A cysteine, set in a strand near the start of the chain, marks this site on holo-[acyl-carrier-protein] synthase from Gordonia. The binder is an 84-residue miniprotein. Every structure and binding outcome here comes from computation, not measurement.

Target sequence: MRISVGCDLIDVADVAESIDTFGDRYLHRVYTEQEVAACEGSAFAERLAARFAAKEAVIKALGMVDVPTPLREIEVVSRAGVPSVVLSGGVARWADACGWSGSSVSLSHTGSQAMAVVMGFVRE

Starting binder: RRRAELSPEELYAEVHERLKEVMDRFLRGELKSISELLRELVEVLRAALEQAGAEEAEAEIVFSDPDGNEEPVPLVVESADDDQ

The two are predicted to dock like this:
């Protein structure tokens, strides 16, 4: 078994500014409806920023750097407070071609920064 | 009698809280550098791989900050010469 790991740190302000400037257009371009709904409430921009960081971390773990990647194809879901990643479309096909059989994701944020670590399990 | 047979997914679910603790500490300013952050993350991941039965594994954490700087950080599991 091999692993692939990606980590990303971003400023919450960048996400907050995109939301303020573009509203639903930004949200629908980057996130699924389920992701937006899961983040509604307190810390909305911070929680979305953490999910953005997770999407970027997946791209890094998959080696998709410099590949145009639809971020909606990387969905962060949460069950019982435990986040996980669901891949679809071209990203899912890339992951399967790389031998990715599963992954783990961890998220964190403050009012100013958000961060994610993704570990992908690679079949040999 | 089902010990030491955890799948990678089960093991990583157990380490999720440890990874989150490290990231929370960094974001609160308790770890003062990206190097400290990455070392702590590597230690959690290394322990997880050892618990999953990996004797030696090599990986790399690809990290970037808001300015887009990227720094690969090696993740090495070493247990052949353990003098704990």
């Amino acid at each position: 078994m091999r692993i692939s790991v990606g980590c990303d740190l971003i400023d919450v302000a960048d996400v907050a500014e995109s939301i303020d400037t573009f509203g639903d257009r930004y949200l629908h371009r980057v996130y699924t409806e389920q992701e937006v709904a899961a983040c509604e409430g307190s810390a909305f921009a911070e929680r979305l920023a953490a999910r953005f960081a997770a999407k970027e971390a997946v791209i890094k773990a998959l080696g998709m750097v410099d590949v145009p990647t639809p971020l909606r194809e990387i969905e962060v879901v949460s069950r019982a407070g435990v986040p996980s990643v669901v891949l679809s479309g071209g990203v899912a096909r890339w992951a399967d071609a790389c031998g990715w059989s599963g992954s783990s994701v961890s998220l964190s944020h403050t009012g100013s920064q958000a961060m994610a670590v993704v570990m992908g399990f690679v079949r040999e | 009698r089902r010990r030491a047979e955890l799948s990678p997914e089960e093991l990583y679910a157990e380490v999720h809280e440890r990874l989150k603790e490290v990231m929370d500490r960094f974001l609160r300013g308790e770890l003062k550098s990206i190097s400290e952050l990455l070392r702590e993350l590597v230690e959690v991941l290394r322990a997880a791989l050892e618990q999953a039965g990996a004797e030696e594994a090599e990986a790399e954490i690809v990290f970037s900050d808001p300015d887009g700087n990227e720094e690969p950080v090696p993740l090495v599991v070493e247990s052949a010469d353990d003098d704990q």

The binder lays two helices across the target's sheet and pairs its first strand with the target's edge strand. Each round makes replacements in the baseline, the best design so far. Residues belong to the binder unless marked as the target's.

Problem: Is K20G/L41D bad news for predicted binding?

Solution: Yes, and the baseline stays. In helix 1, K20 only grazes target S106 and L107, while L41 in helix 2 rests on target V117. The variant has no reliable pose. A charge facing valine and a helix-loosening glycine are both plausible causes.

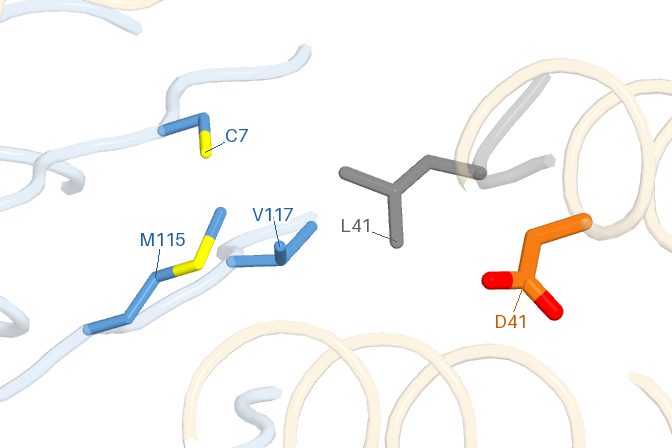
L41D near target C7, M115 and V117, with the variant laid onto the earlier pose, the old side chain gray, the new one orange and the target's residues blue. Only one of the repeated predictions is pictured each time, with dashes for its possible hydrogen bonds; the text follows the consensus of the predictions, so the two can differ.

Problem: Is modelled binding worse or better with A59V/F63Y?

Solution: Better, so this becomes the baseline. Both positions lie in the first strand and keep their partners, target I3 for V59 and target C7 and L9 for Y63. The pose shifts, bringing L11 against target F121 and L19 against target M119. The slightly bulkier pair may seat the binder better, though neither replacement can be credited alone.

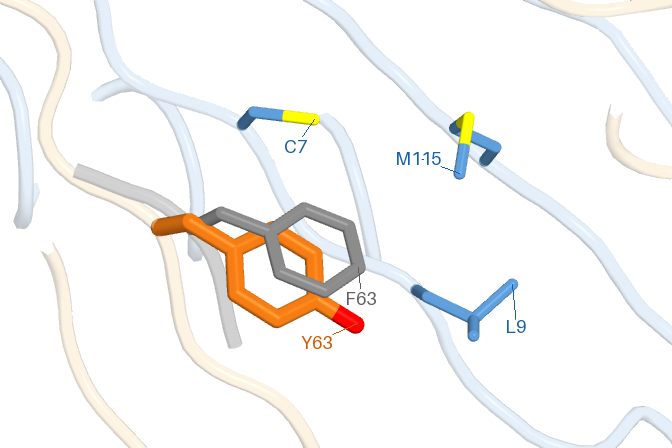
F63Y beside target C7, L9 and M115.

Problem: Is the K20R/E58D version expected to bind better than the baseline?

Solution: No, it is poorer and is dropped. R20, like the lysine, hardly reaches the target. At the start of the first strand, E58 makes backbone hydrogen bonds with target M1 and I3, but D58 keeps only the I3 pairing. Aspartate favors strands less, so this end may fray.

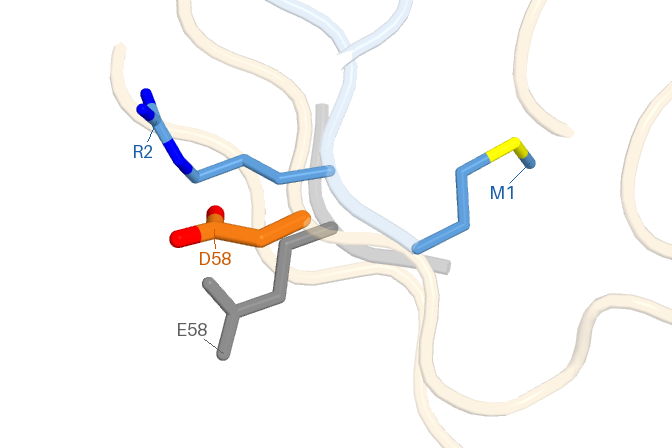
E58D beside target M1 and R2.

Problem: Does L6A/L11H/Y63Q spell trouble for predicted binding?

Solution: Yes, serious trouble, and it is discarded. In the baseline, loop residue L6 touches target M1, L11 in helix 1 meets target F121, and Y63 covers target C7 and L9. No dependable pose emerges for the variant, perhaps because three largely nonpolar contacts receive smaller or more polar side chains at once.

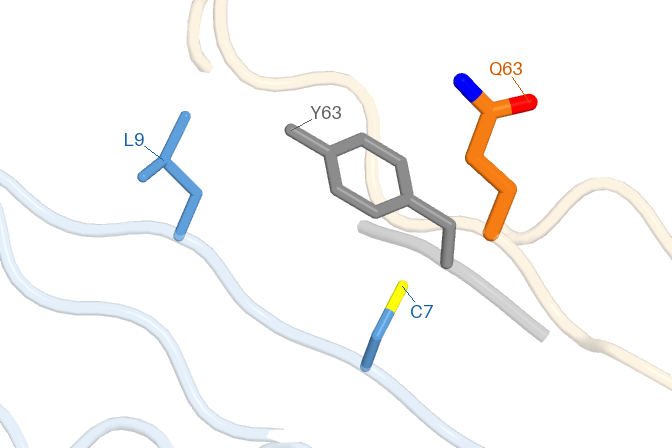
Y63Q near target C7 and L9.

Problem: Does L45I weaken or strengthen computed binding?

Solution: It strengthens it greatly and is carried forward. L45 in helix 2 only brushes target V5 and M119, whereas I45 settles against both. Isoleucine branches closer to the backbone, which seems to fit this nonpolar patch better. A57 also gains contact with target M1, although a few contacts elsewhere lapse, including F26 with target L9.

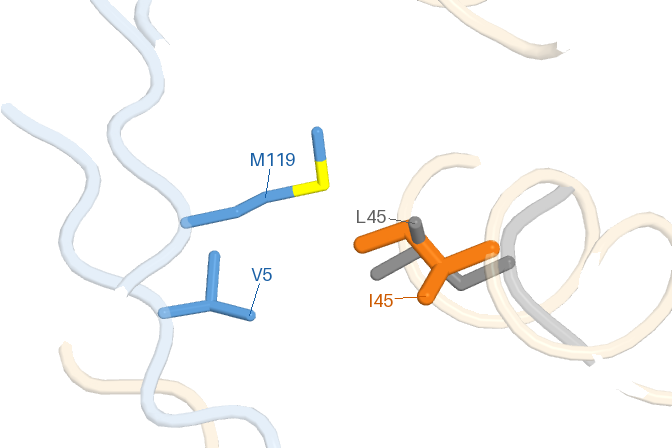
L45I beside target V5 and M119.

Problem: Does L38M/Q51R make a better binder than the baseline in the model?

Solution: No, a much poorer one, so it is set aside. Neither helix 2 position has a lasting target contact beforehand. M38 now reaches target C7, while R51 still finds no partner. The contacts do not explain the loss.

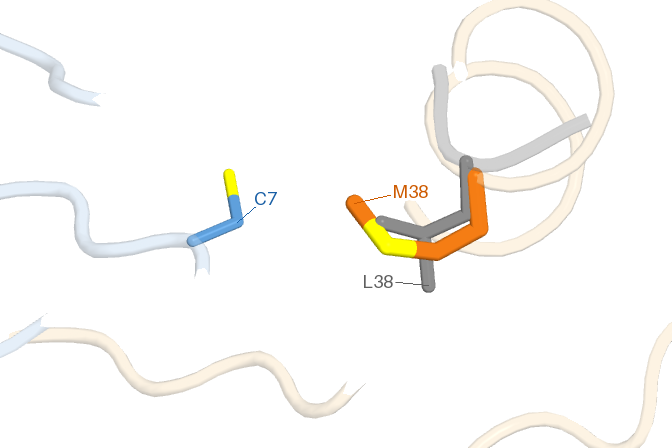
L38M beside target C7.

Problem: Is L38M alone bad news for expected binding?

Solution: Yes, and the baseline holds. M38 again reaches target C7, while V59 loses its contact with target I3. Leucine may support the binder's own packing better than flexible methionine does. The drop is smaller than with the pair, suggesting that Q51R adds a cost of its own there.

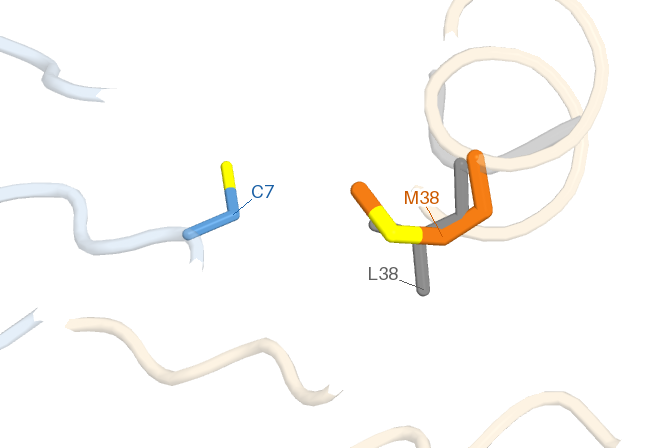
L38M, as a single replacement, beside target C7.

Problem: Is predicted binding worse or better with L6F/L41K/Y63R?

Solution: Far worse, and nothing is kept. L6 only skims target M1 and F121, but L41 lies on target V117 and Y63 on target C7 and L9. The variant's placement is uncertain. Both charges tried at position 41 accompany this result, which suggests a need for a nonpolar residue, though neither is tested alone.

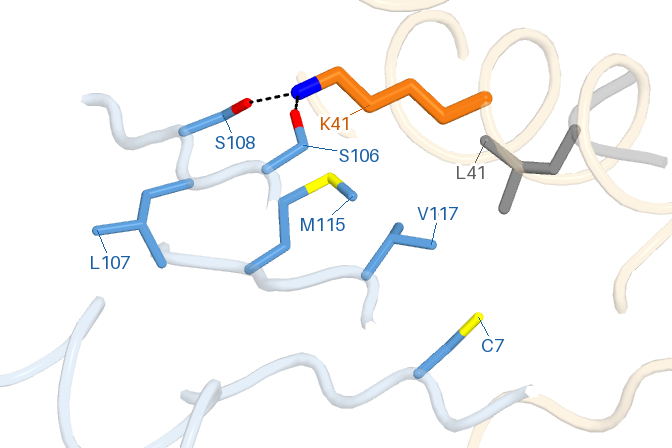
L41K near target C7, M115 and V117.

Problem: Is the H16Y/F26M version modelled to outperform the baseline?

Solution: No, it falls far behind and is dropped. H16 in helix 1 barely meets target S106, whereas Y16 leans on target V82 and P83 and hydrogen-bonds to target S106 through backbone. M26 keeps the contact F26 has with target M115. The larger residue at 16 or the missing ring at 26 may fit poorly, but the contacts leave the cause open.

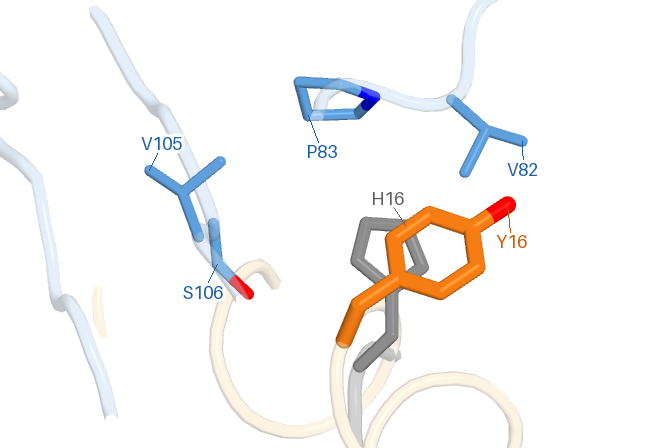
H16Y beside target V82, P83, V105 and S106.

Problem: Does L19T/A57I hurt computed binding?

Solution: Yes, badly, so the baseline stands. L19 in helix 1 reaches target M119, while the shorter T19 meets target S106 and V117 instead. I57, in the first strand, has less contact with target M1 than alanine does. The pose shifts, and P8 and L11 leave target F121. Threonine's short reach and weak preference for helices may contribute.

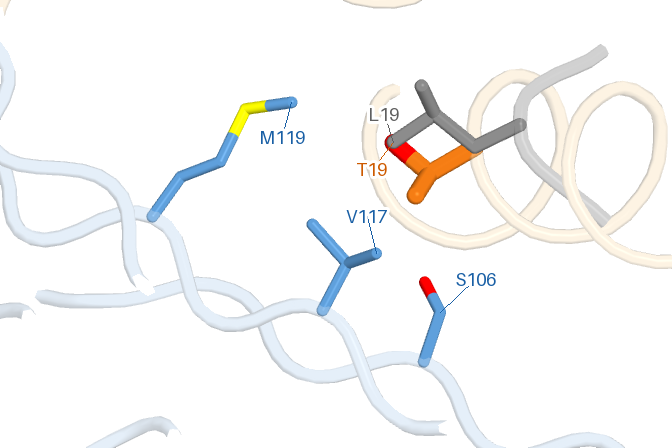
L19T beside target S106, V117 and M119.

Problem: Does predicted binding fall or rise with P72R/P74R?

Solution: It rises, and both arginines are kept. These second-strand positions have no steady contact with the target before or after. Elsewhere, Y12 gains target G102 and S103 and a backbone hydrogen bond with target S104, while P8 and L11 lose contact with target F121. The benefit is probably indirect, since replacing proline restores backbone NH groups that could steady the binder's sheet.

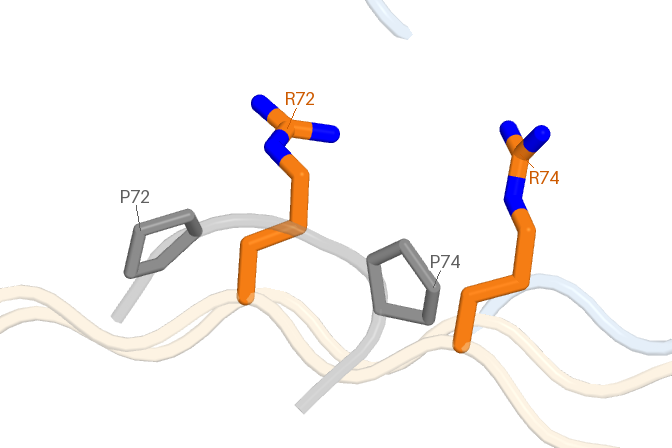
P72R/P74R, with no target residue close enough to be drawn.

Problem: Is the S64Y version a better binder than the baseline, by prediction?

Solution: No, it is far poorer and is discarded. In the first strand, S64 pairs its backbone with target C7 and L9 and hydrogen-bonds to target D8 and K60. Y64 loses all these bonds and merely grazes target L9. The ring is probably too bulky for a spot where a small hydroxyl fits.

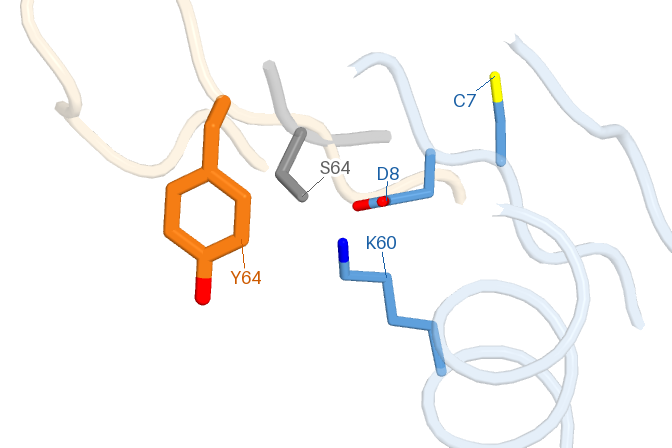
S64Y near target C7, D8 and K60.

Problem: Is E58L bad news for modelled binding?

Solution: No, it is neither good nor bad, and the baseline is unchanged. L58 retains the backbone bonds with target M1 and I3 and adds side-chain contact with target R2. Together with the aspartate variant, this suggests that strand pairing matters more here than negative charge.

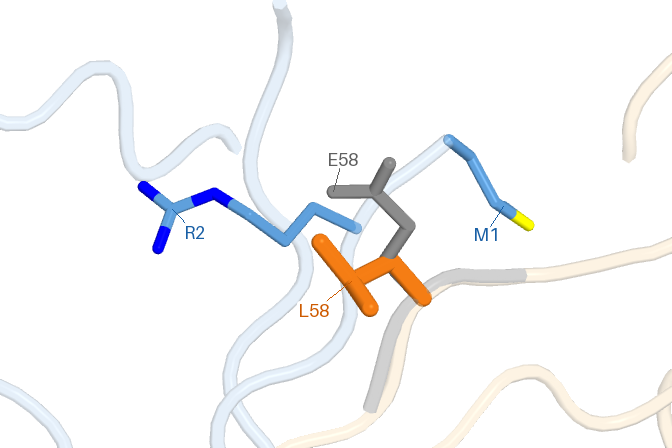
E58L beside target M1 and R2.

Problem: Is expected binding worse or better with V59A/Y63F/R72P?

Solution: Much worse, so these three reversions are not adopted. A59 sits on target I3, which V59 by now hardly touches. F63 meets target L9 as well as the target C7 that Y63 covers, and position 72 still has no partner. Despite these local gains, Y12 and V15 lose interactions with target S104. The reversions may unsettle the fold or its seating, but their effects cannot be separated.

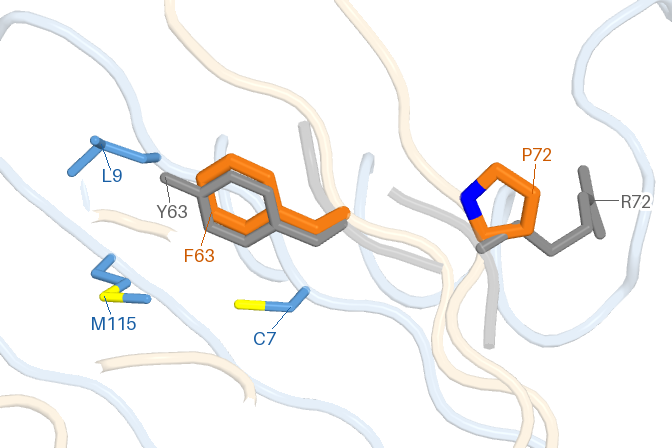
Y63F/R72P, shown with target C7, L9 and M115.

Problem: Is the Y12T/S64Q version computed to bind better than the baseline?

Solution: No, far more poorly, and it is dropped. Y12 in helix 1 spans target G102, S103 and F121, while T12 touches only target S104. Q64 gives up the serine's hydrogen bonds and just brushes target D11 and D14. Both larger residues tried at 64 lose those bonds, pointing to limited room, though the missing ring at 12 may also matter.

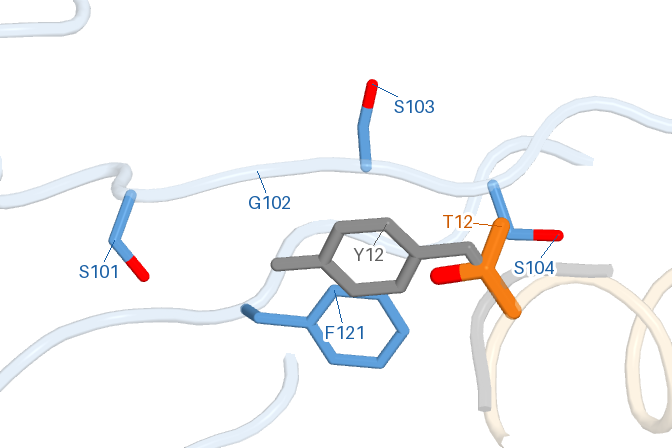
Y12T near target G102, S103, S104 and F121.

Problem: Is L11F/L19K/F26Y a setback for predicted binding?

Solution: No, it is a gain and becomes the baseline. All three lie in helix 1. F11 packs against target F121, which L11 only grazes, and Y26 keeps the contact with target M115. K19 preserves leucine's contacts with target S106, V117 and M119, adds target S104 and V105, and hydrogen-bonds to both serines. A long carbon chain with a polar tip seems suited to this mixed surface, but the credit belongs to the trio.

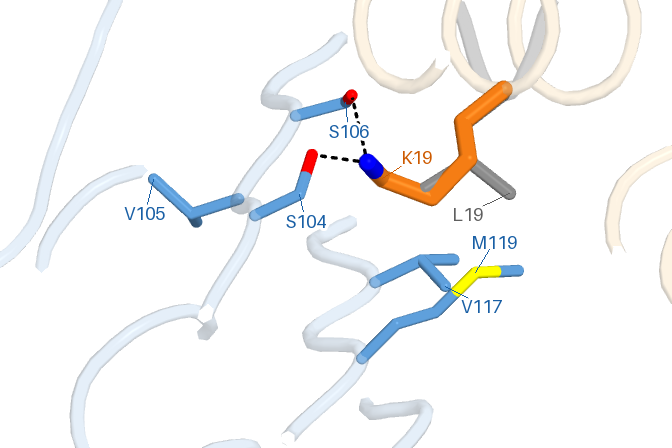
L19K beside target S104, V105, S106, V117 and M119.

Problem: Is modelled binding worse or better with K19P?

Solution: Far worse, so lysine stays. P19 touches only target S106 and V117 and loses both hydrogen bonds to the serines. K20 also leaves target L107, and Y26 leaves target M115. Proline lacks lysine's reach and probably distorts the middle of helix 1.

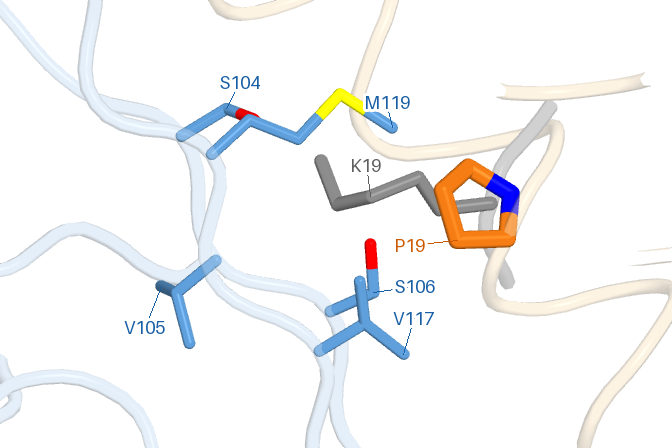
K19P near target S104, S106, V117 and M119.

Problem: Is the F11W/K19E/Y63V version predicted to beat the baseline?

Solution: No, it is poorer and is not kept. W11 extends from target F121 to target I3 and M119, and V63 still touches target C7. E19 retains target V117, M119 and the hydrogen bond to target S106, but loses target S104 and V105. S64 also loses its bond to target D8. Glutamate's shorter reach may contribute, though either other replacement could too.

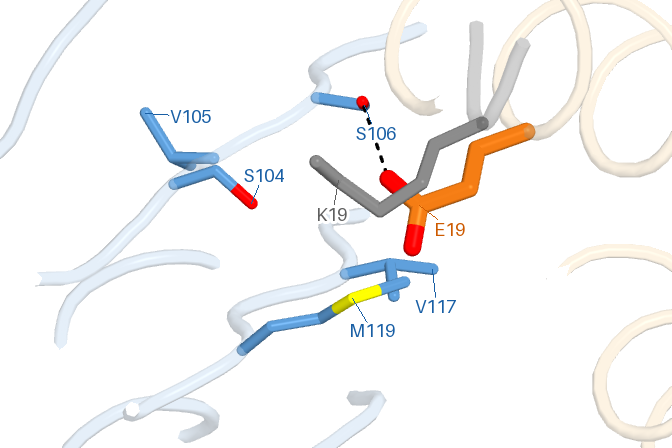
K19E near target S104, S106, V117 and M119.

The best design overall carries A59V/F63Y, L45I, P72R/P74R and L11F/L19K/F26Y. It is predicted to bind far better than the starting binder, with a confidently modelled interface.

Final binder: RRRAELSPEEFYAEVHERKKEVMDRYLRGELKSISELLRELVEVIRAALEQAGAEEAEVEIVYSDPDGNEERVRLVVESADDDQ

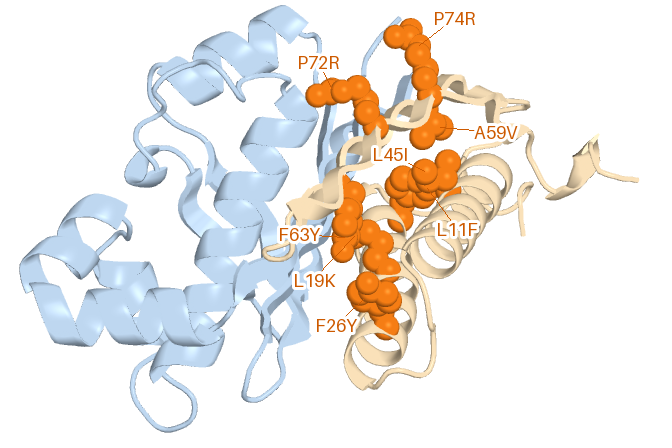
The final complex, with the target pale blue, the binder pale orange and side chains that differ from the start as orange spheres.

The predictions favor a binder that extends the target's sheet and covers its face. Positions 58, 60, 62 and 64 pair through their backbones along target M1 to L9. Position 58 tolerates leucine, while 64 appears to need a small serine that also bonds to target D8 and K60.

On the face, the models favor nonpolar residues over target V5, M115, V117 and M119, notably isoleucine at 45, the one gain traced to a single replacement. M23, L27 and L41 complete that cover. The best design places aromatic rings at 11 and 12 by target F121, at 26 by target M115 and at 63 by target C7. Polar groups from H16, K19 and D24 meet target S104, S106 and S108.

The predictions argue against bulk at 64, proline at 19 and methionine at 38. Less certainly, since these come with other replacements, they disfavor charge at 41, small or nonaromatic residues at 12 and 63, and prolines in the second strand. An added contact does not by itself mean better predicted binding.